The target was tRNA-dihydrouridine synthase B from Bacteroidota, possibly a single domain of it, with the sequence: MVGRASFGTPWIFREIKHYLETGEELPKEPFSWYLDVLKQQINQSVNRLDERRGILHSRRHLAATPLFKGIPDFKSTRIAMLRANTMDELFEIMDGIEEKFGLR

The starting binder was a 123-residue nanobody: QVQLQESGGGLVQAGGSLRLSCTTSGLDLDNANLSWFRQAPGEEREFVGAIIWSSGATDYADSVKGRFTISRDNAKNTFYLQMNSLKTEDTAVYYCAAVDIRRFMLGRPVGYWGQGTQVTVSS

A model of the two together, with the target as the first chain:
Amino acid sequence: MVGRASFGTPWIFREIKHYLETGEELPKEPFSWYLDVLKQQINQSVNRLDERRGILHSRRHLAATPLFKGIPDFKSTRIAMLRANTMDELFEIMDGIEEKFGLR
Amino acid sequence: QVQLQESGGGLVQAGGSLRLSCTTSGLDLDNANLSWFRQAPGEEREFVGAIIWSSGATDYADSVKGRFTISRDNAKNTFYLQMNSLKTEDTAVYYCAAVDIRRFMLGRPVGYWGQGTQVTVSS
């Protein structure tokens, strides 16, 4: 049986695998679920490299992710995330997104 | 138009190694999830592994972990499946597949498949 906690495996792998296997998409999760997965990826990059390199590495994922598509007036928040230099700074911004933009 | 073409299949002895290639064209690689699947005669198609092109992140089926490695060559628009310690159970037609992650996230998924390459592992 597969499905134990997959370290470093983003949710996108599971969802795309299911789509390729079946032609159907899995049901969507709440916004906070996807945000937590992104935070885990950032944390894993920091642990694998170091905080400086892990944060820099993570910026390309933050810039490329479609997770924030469609949120009005998001540009300044996206820029703030890309400028953060520590995990604490980045996660504080990320944790505020759902309330700031009324995504609940 | 998106095209995927597998190459590198063939006959190999058990315990041996083989590297498959999947050359892509017409695909937005910065947003691509690229996968390998395989299908043995009379069996359902089985996931082998995947790579997110932009990050290099990989995922593997348990049956191949530690033996198979996926990698990419940005200059050639090509990703690879390095298969080591091959077993007769690895005999199958191997397919590459691609999904544009951005379209997937926007609810407009489209999948692309190659035509397959035969791998035969003899004992």
């Amino acid at each position: 049986m597969v499905g134990r906690a997959s370290f470093g495996t983003p949710w996108i792998f599971r969802e795309i695998k299911h789509y390729l296997e079946t032609g159907e998409e899995l049901p969507k999760e709440p916004f906070s679920w996807y945000l937590d997965v992104l935070k885990q990826q950032i944390n894993q990059s920091v642990n694998r490299l170091d905080e400086r390199r892990g944060i820099l590495h993570s910026r390309r994922h933050l810039a490329a992710t479609p997770l924030f598509k469609g949120i009005p007036d998001f540009k300044s928040t996206r820029i703030a995330m890309l400028r953060a230099n520590t995990m604490d700074e980045l996660f504080e911004i990320m944790d505020g997104i759902e309330e700031k933009f009324g995504l609940r | 138009q998106v095209q995927l073409q597998e190459s590198g299949g063939g006959l190999v002895q058990a315990g041996g190694s083989l590297r498959l290639s999947c050359t892509t064209s017409g695909l937005d690689l910065d947003n691509a999830n690229l996968s390998w699947f395989r299908q043995a005669p009379g069996e359902e198609r089985e996931f082998v592994g995947a790579i997110i092109w932009s990050s290099g992140a990989t995922d593997y089926a348990d049956s191949v972990k530690g033996r198979f490695t996926i990698s990419r060559d940005n200059a050639k628009n090509t990703f690879y499946l390095q298969m080591n310690s091959l077993k007769t159970e690895d005999t199958a037609v191997y397919y590459c597949a691609a999904v544009d992650i951005r379209r997937f996230m926007l609810g407009r998924p489209v999948g692309y498949w190659g035509q397959g390459t035969q791998v035969t592992v003899s004992s």

The site centred on a helical stretch of the target presenting Trp11, Ile12, Phe13, Ile16, Tyr19 and Leu20 among charged neighbours, with Glu25 and Lys69 in nearby loops. The nanobody met it with all three CDR loops and part of its framework. Each variant was built from and compared with the best design so far, called the reference, and residues are numbered sequentially rather than by an antibody scheme. All structures and outcomes here were predicted by computation, and none was measured.

## Variant 1: positions 57 and 97

A57W+A97S replaced two binder alanines, Ala57 of CDR2 against target Phe13 and Ala97 of CDR3 against target Leu20. The variant was expected to be a stronger binder and became the reference. Trp57 reached target Thr9, His61 and Ala64 as well as Phe13, Ser97 stayed on Leu20, and binder Leu106 picked up target Gly70. The indole's wider coverage was a plausible cause, though the swaps were not separated.

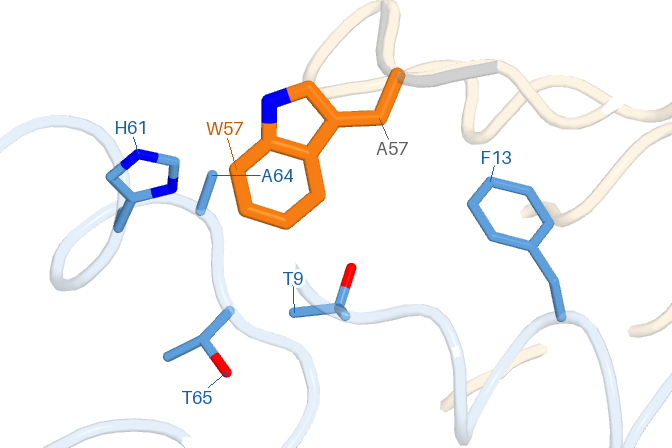
A57W beside target Thr9, Phe13, His61, Ala64 and Thr65, with the old side chain gray, the new one orange and target residues blue. In every panel, a dashed line is a polar contact in that particular model; the discussion ignores those that don't recur across predictions.

## Variant 2: position 59

D59N neutralised a CDR2 aspartate that lay against target Phe13. It came out far behind in the prediction. Asn59 hydrogen-bonded to target Glu21, but the pose shifted: binder Trp57 left Thr9 and Ala64, and binder Asn31 lost its hydrogen bond to target Lys69. Since the two side chains are similar in size, the carboxylate may have helped orient the nanobody.

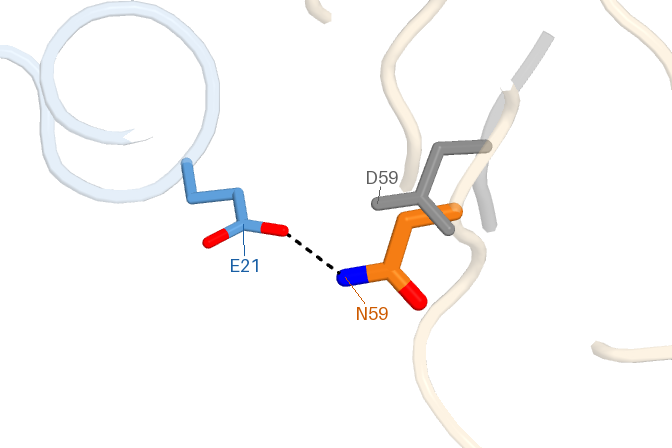
D59N with target Glu21.

## Variant 3: position 110

V110T put a hydroxyl in place of a methyl on a CDR3 valine that only grazed target Tyr19. The swap was expected to reduce affinity sharply, and no reliable pose emerged. So marginal a contact did not explain this; the valine may instead have supported the loop's shape.

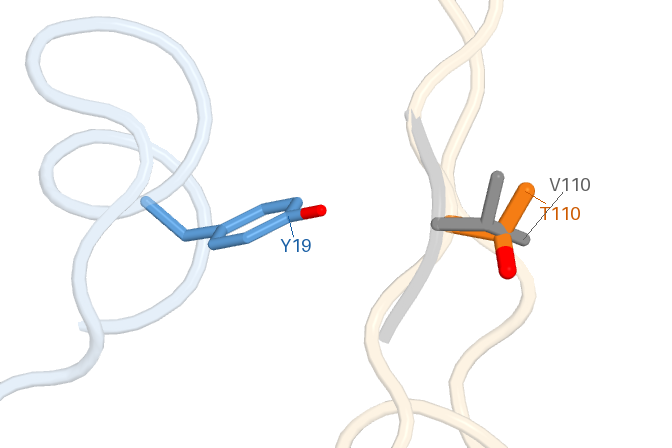
V110T with target Tyr19.

## Variant 4: position 104

F104W enlarged the CDR3 aromatic that rested on target Ile12, Glu15, Ile16 and Tyr19. This swap was expected to enhance affinity and was carried forward. Trp104 kept all four partners, reached Glu25 and hydrogen-bonded to Glu15, while binder Ile101 gained target Ile12. The larger ring and its NH donor probably suited this partly polar patch, outweighing the loss of binder Val99's packing and Pro109's backbone hydrogen bond to Tyr19.

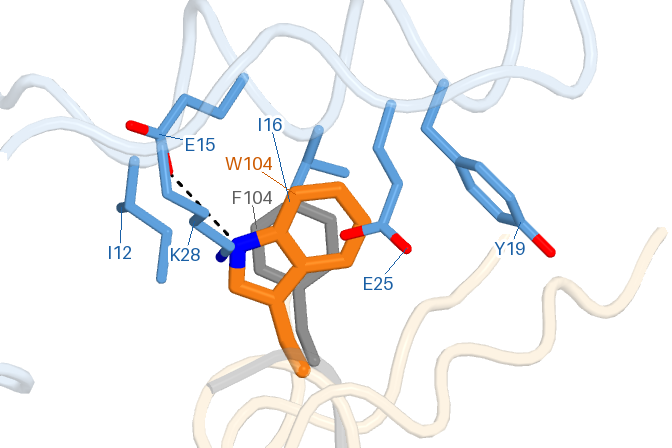
F104W among target Ile12, Glu15, Ile16, Tyr19, Glu25 and Lys28.

## Variant 5: positions 57 and 104

W57A+W104F reverted both tryptophans: Trp57, then on target Phe13, His61, Ala64 and Thr65, and Trp104, on the patch from Ile12 to Glu25. A much weaker binder was expected. Ala57 retained only Phe13, and Phe104 lost Glu25 and the Glu15 hydrogen bond. A new backbone hydrogen bond to target Lys28, and binder Ser55 meeting Ala64, apparently could not replace the two indoles.

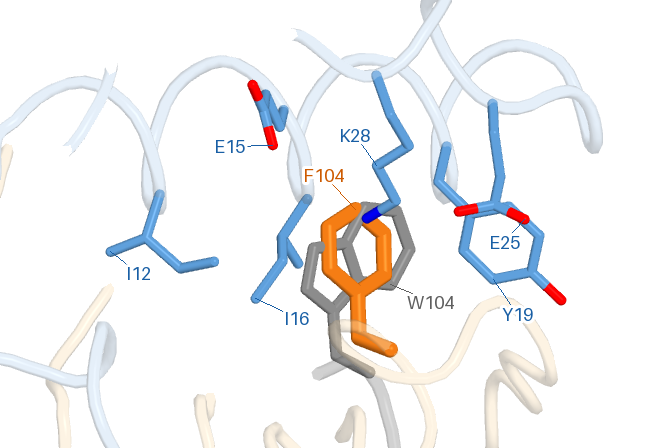
W104F among target Ile12, Glu15, Ile16, Tyr19, Glu25 and Lys28.

## Variant 6: positions 35 and 52

S35D+I52L altered CDR1 Ser35, which skimmed target Leu20, and CDR2 Ile52, which leaned on target Phe13. The pair fell far behind in the prediction and had no dependable pose. Burying a charge near Leu20 could have been costly, as could the changed branching against Phe13.

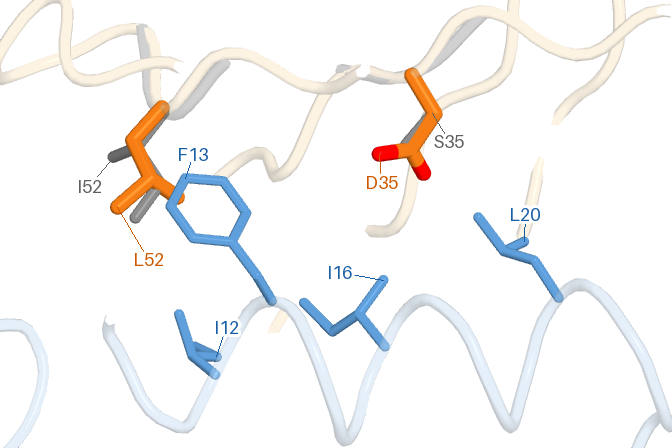
I52L and S35D with target Ile12, Phe13, Ile16 and Leu20.

## Variant 7: positions 30 and 35

D30N+S35A changed two CDR1 residues in faint contact with the target, Asp30 with Lys69 and Ser35 with Leu20. Affinity was expected to drop steeply, and the binder could not be placed with confidence. Asp30 may have supplied attraction to the lysine, or the serine hydroxyl may have mattered within the nanobody.

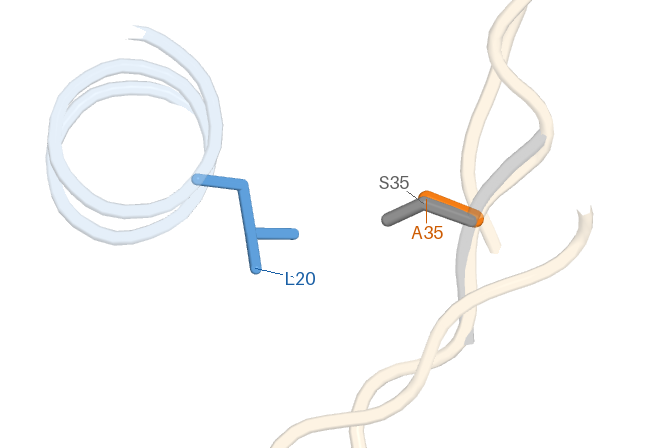
S35A with target Leu20.

## Variant 8: positions 104 and 111

W104F+G111P removed the indole bonded to target Glu15 and stiffened CDR3 at Gly111, which brushed target Tyr19 and Leu20. The variant was expected to be a far weaker binder, with no trustworthy pose. Phe104 had been compatible with docking before, so suspicion fell on proline's restricted backbone.

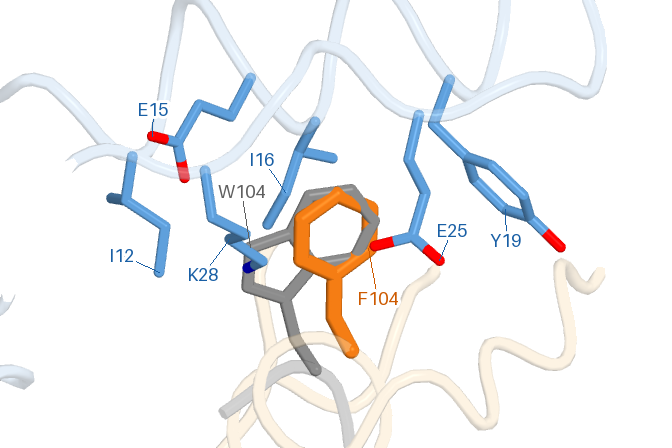
W104F among target Ile12, Glu15, Ile16, Tyr19, Glu25 and Lys28.

## Variant 9: positions 101 and 111

I101L+G111A modified CDR3 at Ile101, which sat on target Ile12 and Lys69, and at Gly111, on the fringe of Tyr19 and Leu20. It came out ahead in the prediction and became the reference. Both new residues kept their predecessors' partners, so the contacts left the gain unexplained. A better leucine fit or a less flexible loop was possible.

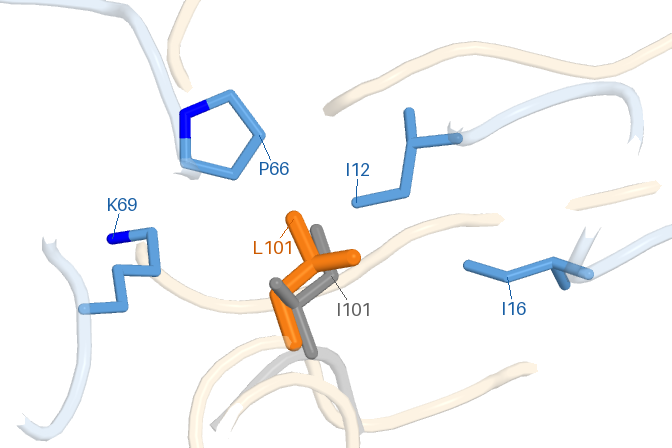
I101L with target Ile12, Ile16, Pro66 and Lys69.

## Variant 10: positions 33 and 106

N33Y+L106H introduced rings at CDR1 Asn33, next to target Ile16, and CDR3 Leu106, next to target Gly70. Together they were expected to reduce affinity greatly. Tyr33 spread over Phe13, Ile16 and Leu20 and His106 stayed on Gly70, but binder Trp57 lost target Thr65. The tyrosine may have crowded the helix, or histidine may have been too polar.

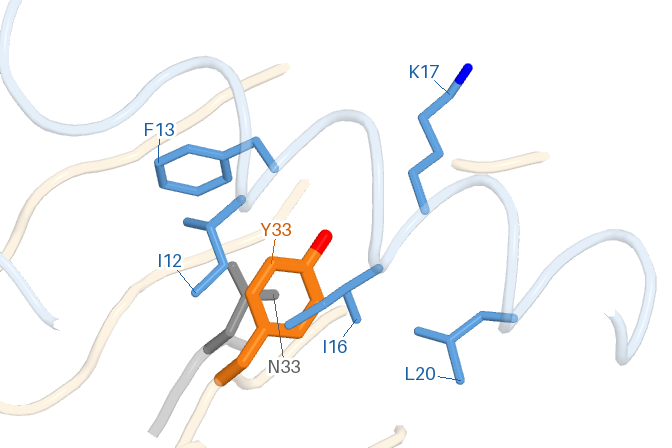
N33Y with target Ile12, Phe13, Ile16, Lys17 and Leu20.

## Variant 11: positions 59 and 102

D59Y+R102Y replaced two charged binder residues, Asp59 on target Phe13 and Arg102 on target Gly70. The prediction put the variant well behind. Both tyrosines kept those partners and Tyr59 added target Met1, while binder Asn31 stopped packing against Lys69. As with D59N, losing the carboxylate may have hurt, although Tyr102 could have contributed.

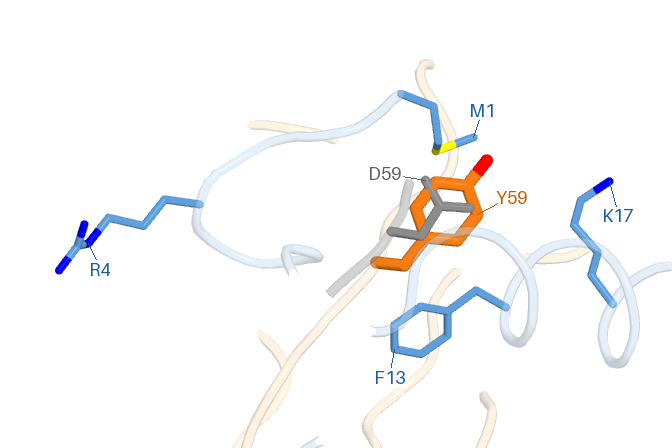
D59Y with target Met1, Arg4, Phe13 and Lys17.

## Variant 12: positions 57 and 104

W57A+W104F was repeated on the newer reference, where Trp57 covered target Gly8, Thr9, Phe13, His61, Ala64 and Thr65, and Trp104 covered Ile12, Glu15, Ile16 and Tyr19. Again a much weaker binder was expected. Phe104 held the same partners and binder Val99 and Pro109 regained their Tyr19 interactions, but Ala57 touched only target Ala5, Ser6 and Phe13. The lost reach at position 57 therefore looked important.

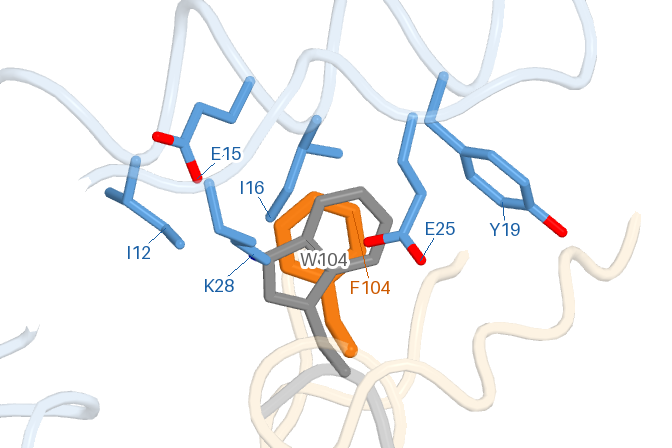
W104F among target Ile12, Glu15, Ile16, Tyr19, Glu25 and Lys28.

## Variant 13: positions 97 and 105

S97W+M105H changed CDR3 Ser97, by then scarcely touching target Leu20, and Met105, which nestled against target Trp11, Leu67 and Lys69. The swaps were expected to cut affinity severely, and no credible pose was found. Tryptophan may not have fitted where alanine and serine had, and histidine may have matched methionine's largely hydrophobic niche poorly.

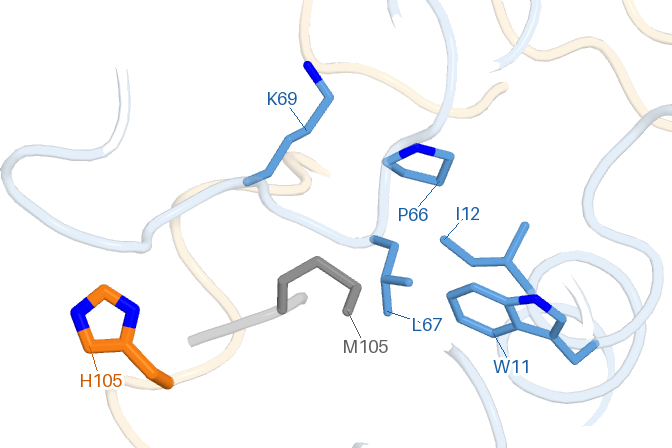
M105H with target Trp11, Ile12, Pro66, Leu67 and Lys69.

## Variant 14: positions 33 and 109

N33H+P109L exchanged binder Asn33, on target Ile16, and CDR3 Pro109, on target Tyr19 and Glu25. This variant came out behind in the prediction, by a more moderate margin. His33 added Phe13, and Leu109 kept both partners and made a backbone hydrogen bond to Tyr19. However, binder Asn31 lost its packing on Lys69 and Val99 left Leu20, suggesting that the bulkier residues disturbed their neighbours.

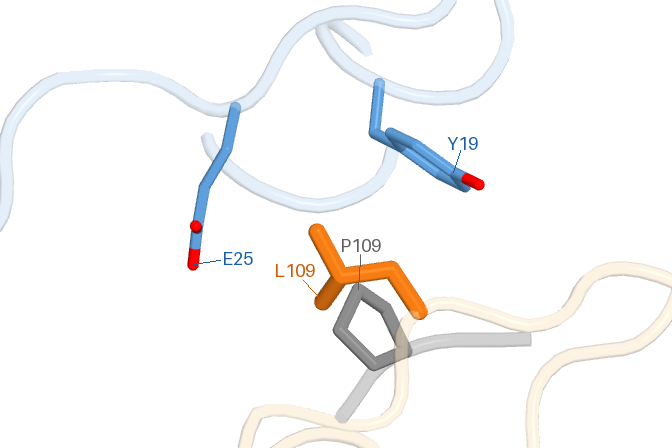
P109L with target Tyr19 and Glu25.

## Variant 15: positions 57 and 102

W57D+R102F replaced the indole spanning target Phe13 and the His61 to Thr65 region, along with the arginine beside target Gly70. Affinity was expected to fall substantially. Asp57 hydrogen-bonded to Thr9 and touched Ala5 and Phe13, but gave up His61, Ala64 and Thr65. Phe102 lay on Lys69 and Gly70, which binder Leu101 and Leu106 respectively lost. Reduced coverage and a rearranged CDR3 could both have contributed.

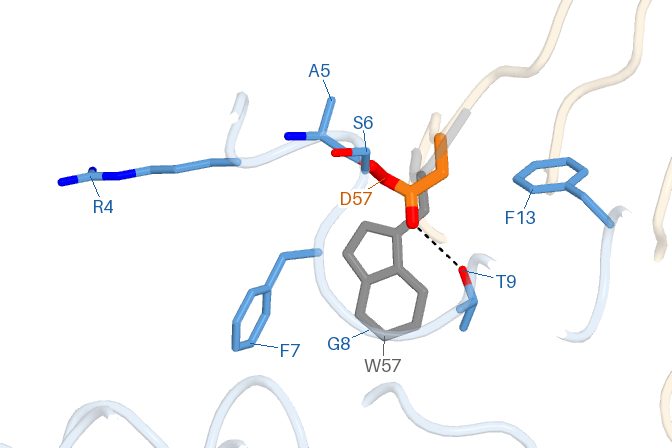
W57D with target Arg4, Ala5, Ser6, Phe7, Gly8, Thr9 and Phe13.

## Variant 16: positions 35 and 102

S35Y+R102D enlarged binder Ser35, at the edge of target Leu20, and reversed the charge of Arg102, beside target Gly70. The result was expected to be a far weaker binder and lacked a convincing pose. Every replacement of Ser35 had now coincided with loss of the pose, hinting at a structural role, though each came with a second swap.

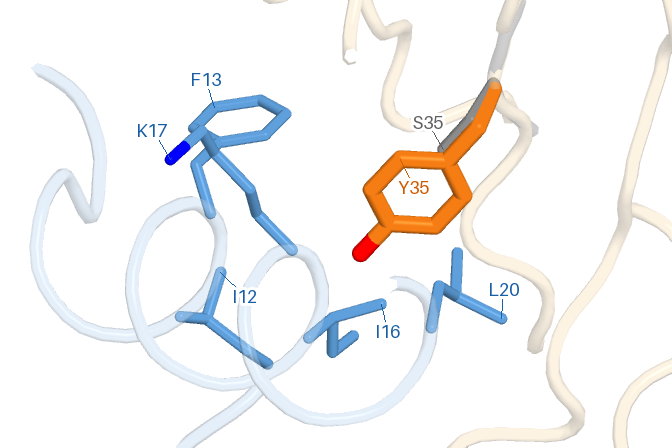
S35Y with target Ile12, Phe13, Ile16, Lys17 and Leu20.

## Variant 17: positions 31 and 109

N31S+P109G shortened CDR1 Asn31, which packed against and hydrogen-bonded to target Lys69, and CDR3 Pro109, which rested on target Tyr19 and Glu25. It trailed far behind in the prediction. Ser31 and Gly109 only grazed Lys69 and Tyr19, respectively. Binder Trp104 gained Glu25, but Leu101 and Leu106 left Lys69 and Gly70. Both edges of the interface appeared to loosen.

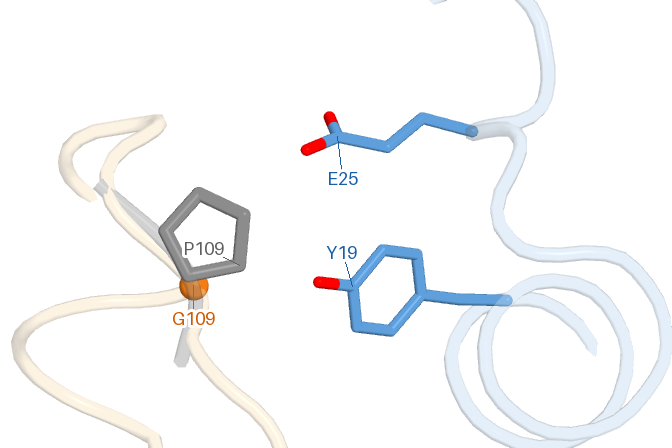
P109G with target Tyr19 and Glu25.

## What the target wants from a binder

The best design was variant 9, carrying A57W+A97S+I101L+F104W+G111A: QVQLQESGGGLVQAGGSLRLSCTTSGLDLDNANLSWFRQAPGEEREFVGAIIWSSGWTDYADSVKGRFTISRDNAKNTFYLQMNSLKTEDTAVYYCSAVDLRRWMLGRPVAYWGQGTQVTVSS

It came out far ahead of the start in the prediction, with a moderately confident interface.

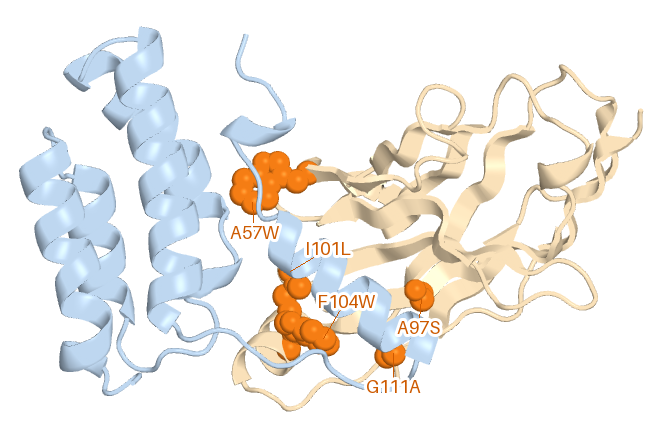
The final complex, with the target pale blue, the binder pale orange and side chains that differ from the start as orange spheres.

The predictions favored broad, largely hydrophobic coverage of the target helix, with tryptophans at binder positions 57 and 104. Trp57 bridged target Phe13 to His61, Ala64 and Thr65. Trp104, the only gain traced to a single swap, covered Ile12, Glu15, Ile16 and Tyr19, although its Glu15 hydrogen bond did not persist. Binder Ile52, Val99, Leu101, Met105 and Pro109 supplied aliphatic packing, and framework Phe37, Phe47 and Trp113 covered target Lys17, Leu20 and Glu21. The polar Asn31 amide engaged target Lys69.

The predictions also favored keeping Asp59 and Val110, where even conservative single swaps were very costly. Paired swaps argued more tentatively for retaining Ser35 and Arg102, keeping positions 97 and 111 small, and avoiding rings at 33, proline at 111, histidine at 105 and short side chains at 57.